Client: At one end of this site, a target arginine hydrogen-bonds to the binder's backbone. It belongs to BAG family molecular chaperone regulator 2 from Unionidae, of which we may have just one domain.

The target sequence is: MAEDSAIISERESEAHRTLRCLDEIGKRVTVLREQALTLMREKEDMLSLLQDLQDNKSVVCSKAERDEIQAITEMLVCRCLTVEISVTTPRDENQEIALSKVQNILEDLDSMFKTDVEYAKQTAESYLNACLPEPRGNSTDHKFQGLVLGCAADDQKAVRKRLETLLAHLKYM

The starting binder, 77 residues long, is: MTVEEAERELEDLKQQVLDFMADEDASSEETREFFSDIWSQIEEVFEDFVIELGAQLAEGREFRNFTKSKLKKYVNF

The predicted pose of the binder on its target:
């Protein structure tokens, strides 16, 4: 009786300690998520401000000033803050295979910019059109479209965003 | 590891503790081994996600401050 009570009490004490620790770590994860979302919003605000500065020739007049604004823009675009929070839908095996194939295609596209920039731009535009809610059939890469549609919804959005960022970056090169 | 993956893993660990406590047949040895395994997994989540994300956020804030510093001559903050 006394030994059984001590064992049960030790068990309950350890469970309480463990559950409390899990709750505290969960609160920390929540704080980190909120900090990450704030930082991402600030990044988007700065990209918007940089675009406004590029459009306002009365503020950014000299070639040196324009070059500086372009360099800062390129740093923000190319240095993706690795603190992206994604709402991930669990991927099944078919969705993982589709995503892997899309990623390989995008890596090949990145390499293509080293050898044939104009063809790579046309290809990237065809891929982006494939990711739009209402893609135009004539200019859409249907094989790429099929692969993207096989991905999880959050991955489809991420692929679209990556292509939009790539083409925006190339506009200012 | 994403925030969502970390949140799911923490919830799964919590549920495992609750399920274990509902099983009144476990021995003292089984109890010790269970919590040892749970704490090993807690430490992994903390090291692989919480510490790493915190470091990445610190780096991101430094880059934001650098960008603001460079932009001050064009705009007032």
């Amino acid at each position: 009786m006394a030994e059984d009570s001590a064992i049960i009490s030790e068990r309950e004490s350890e469970a309480h300690r463990t559950l409390r620790c899990l709750d505290e770590i969960g609160k920390r994860v929540t704080v980190l998520r909120e900090q990450a979302l704030t930082l991402m919003r600030e990044k988007e605000d700065m990209l918007s401000l940089l675009q406004d500065l590029q459009d306002n020739k009365s503020v950014v007049c000299s070639k040196a000033e324009r070059d500086e604004i372009q360099a800062i823009t390129e740093m923000l675009v190319c240095r993706c803050l690795t603190v992206e929070i994604s709402v991930t839908t669990p991927r099944d095996e078919n969705q993982e295979i589709a995503l892997s194939k899309v990623q390989n295609i995008l890596e090949d596209l990145d390499s293509m910019f080293k050898t044939d920039v104009e063809y790579a731009k046309q290809t990237a535009e065809s891929y982006l059109n494939a990711c739009l809610p209402e893609p135009r059939g004539n200019s859409t890469d249907h094989k790429f479209q099929g692969l993207v549609l096989g991905c999880a919804a959050d991955d489809q959005k991420a692929v679209r965003k990556r292509l939009e960022t790539l083409l925006a970056h190339l506009k200012y090169m | 590891m994403t925030v969502e993956e970390a949140e799911r893993e923490l919830e799964d660990l919590k549920q495992q503790v609750l399920d274990f406590m509902a099983d009144e047949d476990a021995s003292s040895e089984e109890t010790r081994e269970f919590f040892s395994d749970i704490w090993s997994q807690i430490e992994e989540v903390f090291e692989d996600f919480v510490i790493e994300l915190g470091a990445q956020l610190a780096e991101g804030r430094e880059f934001r401050n650098f960008t603001k510093s460079k932009l001050k001559k064009y705009v007032n903050f």

Consultant: That arginine is R11. From there, the binder's two helices follow a largely helical target surface, and the longer second helix reaches target L49 and L53. The structures and effects we discuss all come from prediction, with no binding measured. Each design is made from the best so far, the reference, and compared with it.

Client: Would F77L be a gain or a loss for binding?

Consultant: Neither, by prediction. At the binder's last position, leucine rests against target L49 just as phenylalanine does, so this contact apparently needs no aromatic ring. The starting binder remains the reference.

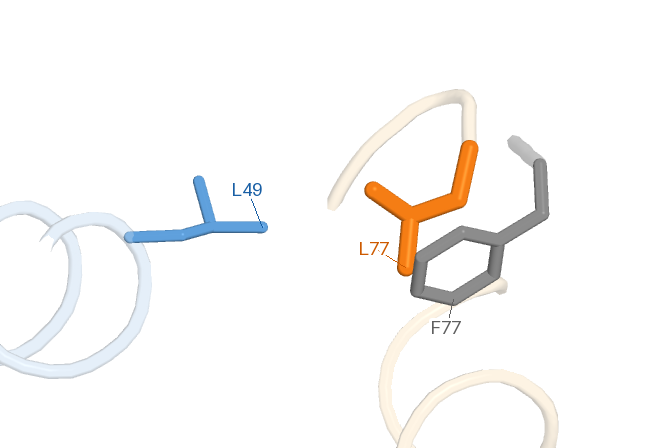
F77L beside target L49, with the old side chain gray, the new one orange and target residues blue. In every panel, a dashed line is a polar contact in that particular model; some don't hold up in repeat predictions, and the text doesn't count them.

Client: Does R64L strengthen binding?

Consultant: Yes, in the prediction, and it becomes the reference. In the second helix, arginine lies against target L39, E42 and M46 and forms a salt bridge with E42. Leucine keeps the L39 and E42 packing, while binder R61 takes over the bridge. Binder K70 also leaves target I72 and pairs with E68. Leucine plausibly suits this partly greasy patch, with a neighbor supplying the charge.

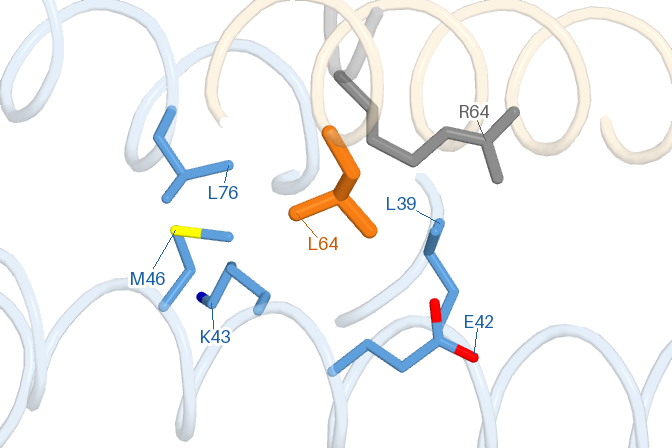
R64L with target L39, E42, K43, M46 and L76.

Client: How does L57F stack up against the reference?

Consultant: Behind it on predicted binding, so L57 stays. This second-helix leucine nestles among target L32, Q35, A36, L39 and V83. Phenylalanine retains only L32 and A36, and binder L53 loses target V83 too. The larger, rigid ring seems to fit this hollow poorly.

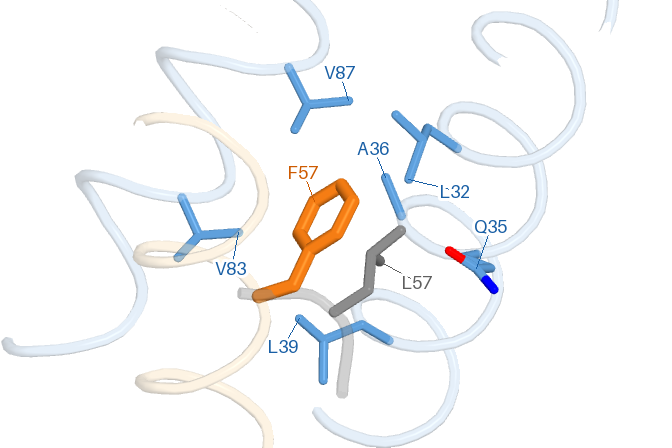
L57F among target L32, Q35, A36, L39, V83 and V87.

Client: Would L71M likely compromise the binder's hold?

Consultant: Unlikely; the modelled hold stays about the same. Late in the second helix, leucine contacts target L50, and the longer methionine reaches M46 as well. However, binder Y74 slips off target V59 and V60, and nearby salt bridges rearrange. These shifts may cancel out, and the reference keeps L71.

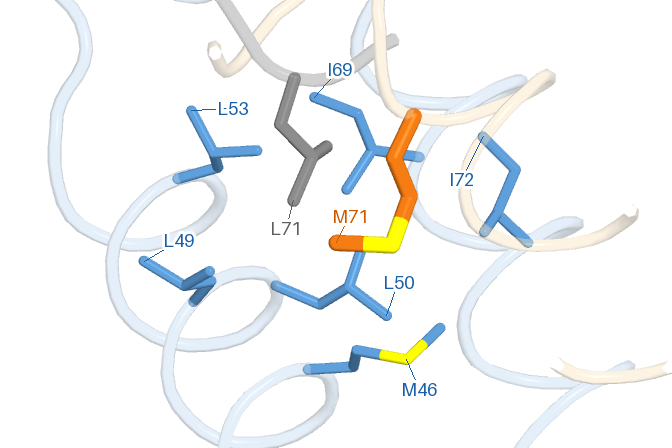
L71M near target M46, L49, L50 and L53.

Client: Is L10M predicted to strengthen or weaken binding?

Consultant: To weaken it, so it is dropped. Both side chains reach from the first helix to target I25. Binder K14 gains target L22, while the distant bridge from binder K70 to target E68 disappears. These contacts don't clearly explain the loss, though methionine's flexibility may cost more to pin down.

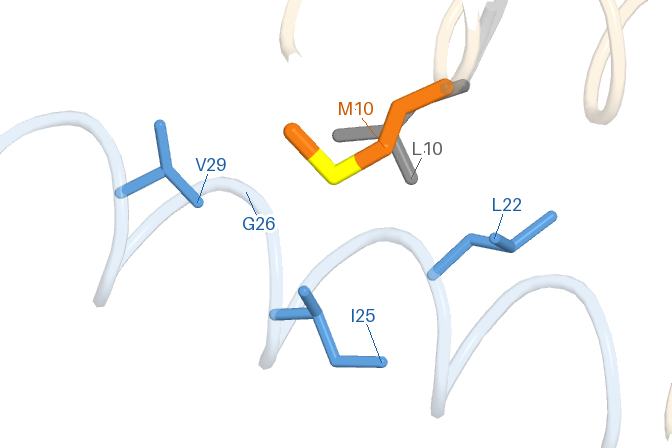
L10M facing target L22, I25, G26 and V29.

Client: Would I42F/F63L be a gain or a loss?

Consultant: Neither is expected. Both positions lie in the second helix. Phenylalanine at 42 keeps target L22 and adds C21 and I25, while leucine at 63 keeps target M75 and R79 but exchanges L76 for C80. Binder K70 and Y74 lose their polar links to target E68. The pair is not kept, and either replacement could be masking the other's effect.

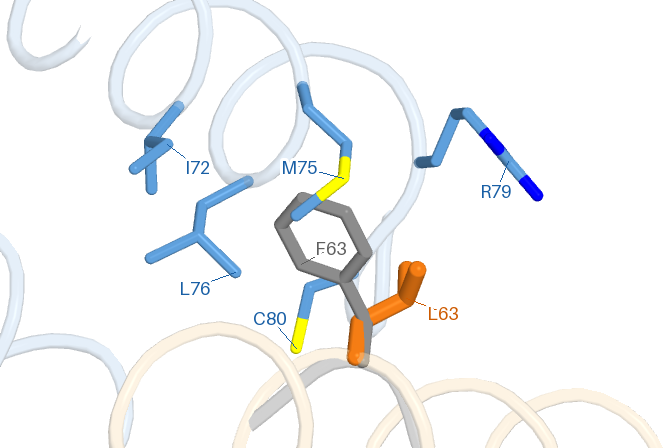
F63L with target I72, M75, L76, R79 and C80.

Client: Does E7Q/L57I strengthen binding?

Consultant: Yes, it is predicted to, and both replacements join R64L in the reference. In the first helix, glutamine keeps glutamate's packing against target V29 but gives up the salt bridge with R33. Isoleucine at 57 retains target L32, Q35, A36 and V83 while releasing L39. Its branching may suit that hollow, but the contacts show no obvious source for the gain, and neither replacement can be credited alone.

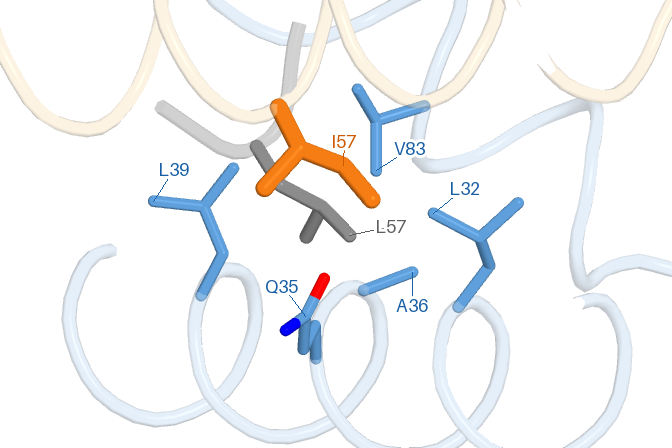
L57I among target L32, Q35, A36, L39 and V83.

Client: How does Y74H compare with this reference?

Consultant: Roughly level in predicted binding. Near the end of the second helix, tyrosine covers target L53, V59, V60, E65 and I69 and hydrogen-bonds to E68. The smaller histidine keeps only L53, although binder T67 and K70 pick up target I72. Tyrosine stays, but its broad footprint may matter less than it appears to.

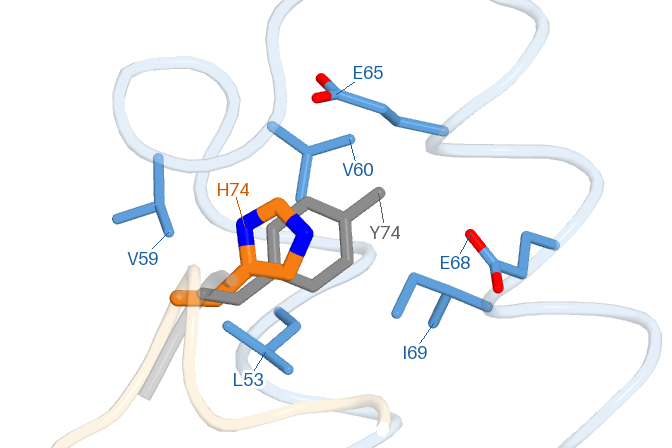
Y74H with target L53, V59, V60, E65, E68 and I69.

Client: Would T31R likely compromise the hold?

Consultant: Unlikely; the computed hold hardly changes. Early in the second helix, threonine leans on target R11. Arginine adds a hydrogen bond to R11's backbone and a salt bridge with target E14, but brings like charges together. Binder D23 and M21 also lose their contacts with R11. It looks like an even trade, and T31 stays.

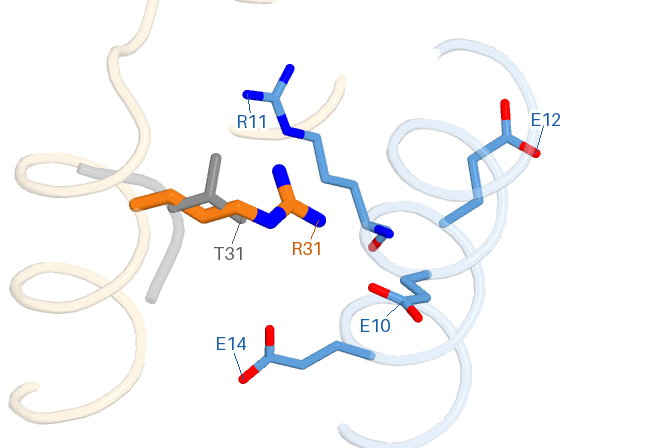
T31R beside target E10, R11, E12 and E14.

Client: Is W39E predicted to strengthen or weaken binding?

Consultant: Neither; predicted binding is about the same. This second-helix tryptophan hydrogen-bonds to target E14 and T18 and lies across R17, T18 and C21. Glutamate makes no lasting contact with the target. The contacts don't explain why so much can go at so little cost. The reference keeps W39.

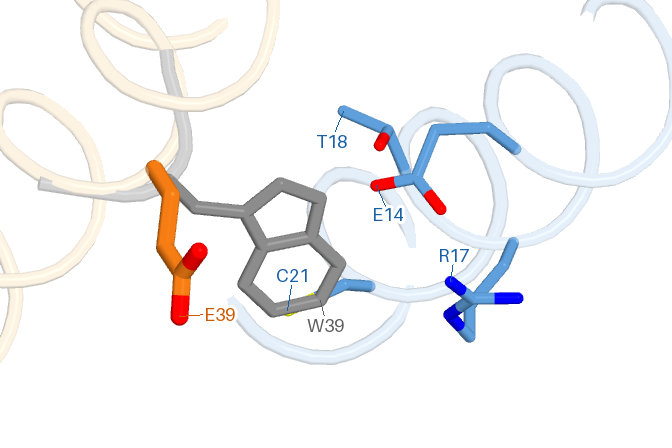
W39E facing target E14, R17, T18 and C21.

Client: Would V3A/F63G be a gain or a loss?

Consultant: Neither, according to the prediction. At the start of the first helix, alanine preserves valine's packing on target R33 and its backbone hydrogen bond with S86. Glycine at 63 all but abandons target M75, L76 and R79. Meanwhile, binder E62 forms a salt bridge with R79 and binder L64 reaches target M46, which may compensate for the missing ring. Neither replacement is kept.

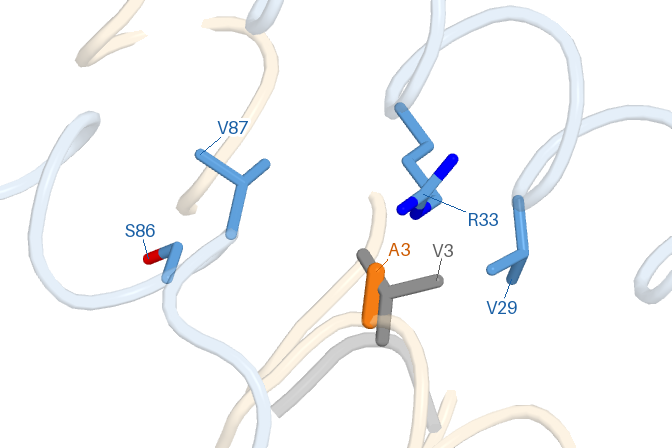
V3A near target V29, R33, S86 and V87.

Client: Does G60W strengthen binding?

Consultant: No, predicted binding gets weaker, and glycine stays. In the second helix, it only grazes target L39 and C80. Tryptophan presses against both, plus K43 and V83, but binder V50 loses target L32, and binder L53 loses target V83 and S86. The bulky ring probably acts as a wedge, making its own contacts at its neighbors' expense.

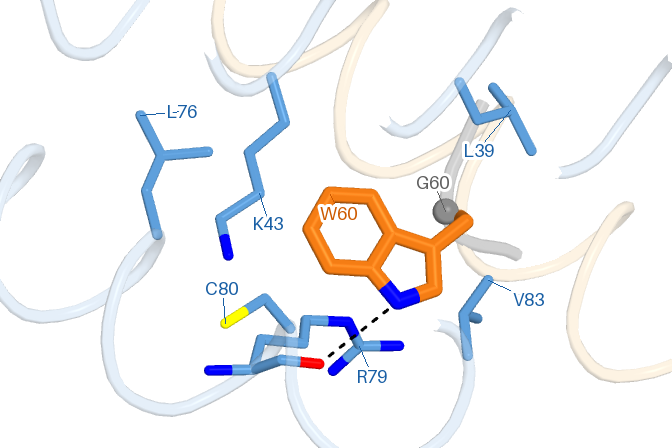
G60W among target L39, K43, L76, R79, C80 and V83.

Client: How does V3S stack up against the reference?

Consultant: About level, as modelled. Serine keeps valine's contacts, and its hydroxyl allows new hydrogen bonds to target R33 and the backbone of S86. Binder Q7 gains hydrogen bonds too, while binder L53 loses target L32. Such bonds may do little more than replace bonds to water, and the reference retains V3.

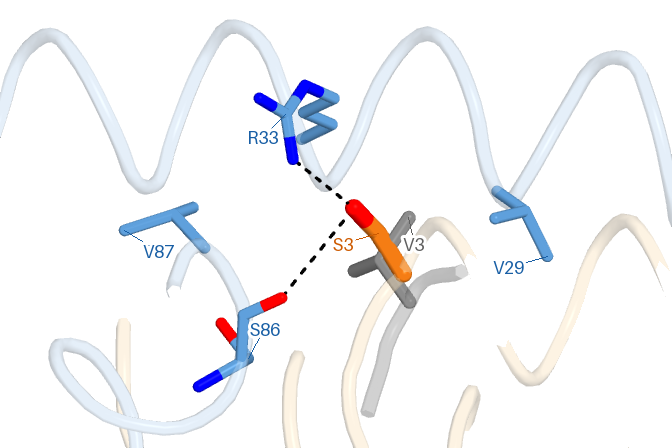
V3S with target V29, R33, S86 and V87.

Client: Would E4Q/V17A likely compromise the hold?

Consultant: Unlikely; the hold is expected to stay much the same. Both sit in the first helix. In the reference, E4 merely brushes target T89, whereas glutamine rests on P90. Alanine at 17 keeps valine's contact with target L19 but falls short of A15. Binder I38 gains target T18, and binder W39 loses its bond to target E14. These small exchanges seem to balance, and the pair is set aside.

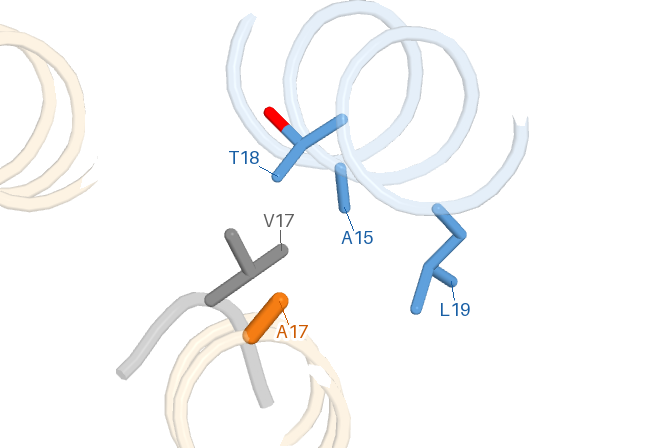
V17A facing target A15, T18 and L19.

Client: Is A26S/F63K predicted to strengthen or weaken binding?

Consultant: To weaken it, so the reference stands. In the loop between the helices, position 26 scarcely meets target R11 as either alanine or serine. Lysine at 63 keeps target M75 but loses L76 and R79, and binder L53 and I57 lose contacts farther along. Since the design with glycine here holds level, lost packing alone is a poor explanation. A positive charge near R79 may be the trouble, though A26S cannot be ruled out.

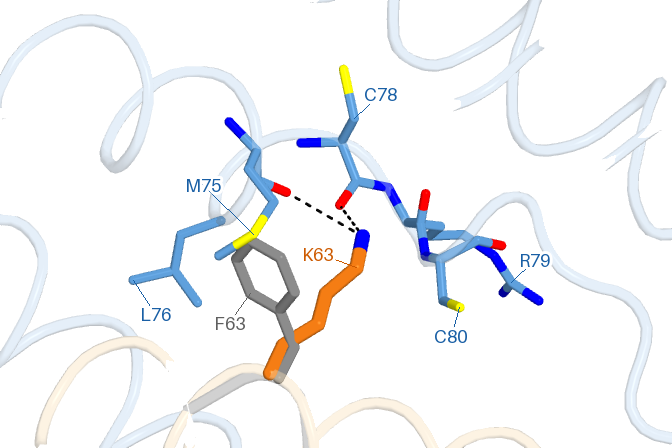
F63K with target M75, L76, C78, R79 and C80, the old binder overlaid on the new pose.

Client: Would K14I/R61N be a gain or a loss?

Consultant: Neither is predicted, and both are left out. In the first helix, isoleucine keeps lysine's contact with target L19 and adds L22. In the second, the shorter, neutral asparagine gives up arginine's salt bridge with target E42. Extra hydrophobic packing might offset the lost bridge, or both effects might be small.

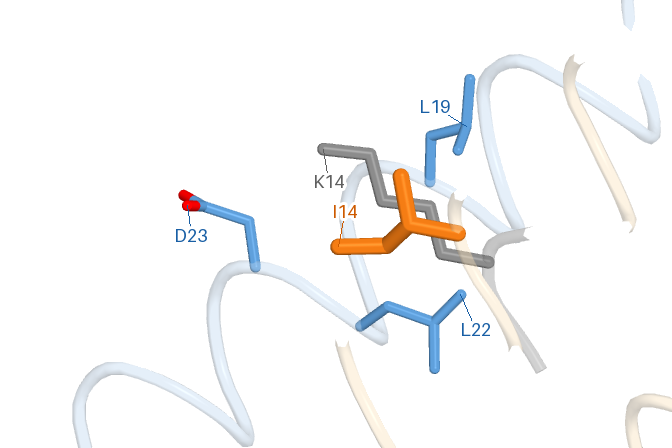
K14I beside target L19, L22 and D23.

Client: Which design is best overall?

Consultant: The one carrying E7Q/L57I/R64L. Its predicted binding is far better than the starting binder's, and its interface is modelled with confidence.

Its sequence is: MTVEEAQRELEDLKQQVLDFMADEDASSEETREFFSDIWSQIEEVFEDFVIELGAQIAEGREFLNFTKSKLKKYVNF

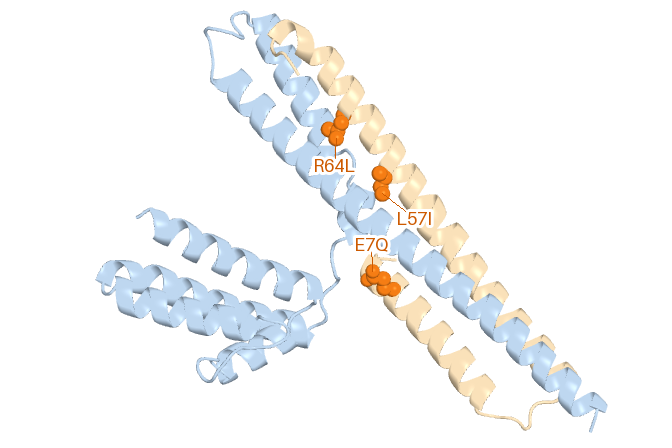
The final complex, with the target pale blue, the binder pale orange and side chains that differ from the start as orange spheres.

Client: What does this target want from a binder?

Consultant: The predictions favor well-fitted, medium-sized hydrophobic side chains along the middle of the interface. That means leucine at binder position 64 against target L39 and E42, and leucine at 10 against target I25. At 57 they favor an aliphatic residue among target L32, A36 and V83, with isoleucine doing best in the company of glutamine at 7. Tiny glycine at 60 appears to let binder V50 and L53 stay seated.

They argue against large rings at 57 and 60, methionine at 10 and, less certainly, lysine at 63 near target R79. Binder positions 3, 31, 39, 71, 74 and 77 tolerate the replacements tried, even where many contacts vanish. Added hydrogen bonds or salt bridges at 3 and 31 bring no predicted benefit, so the fit of the central helical surface deserves attention first.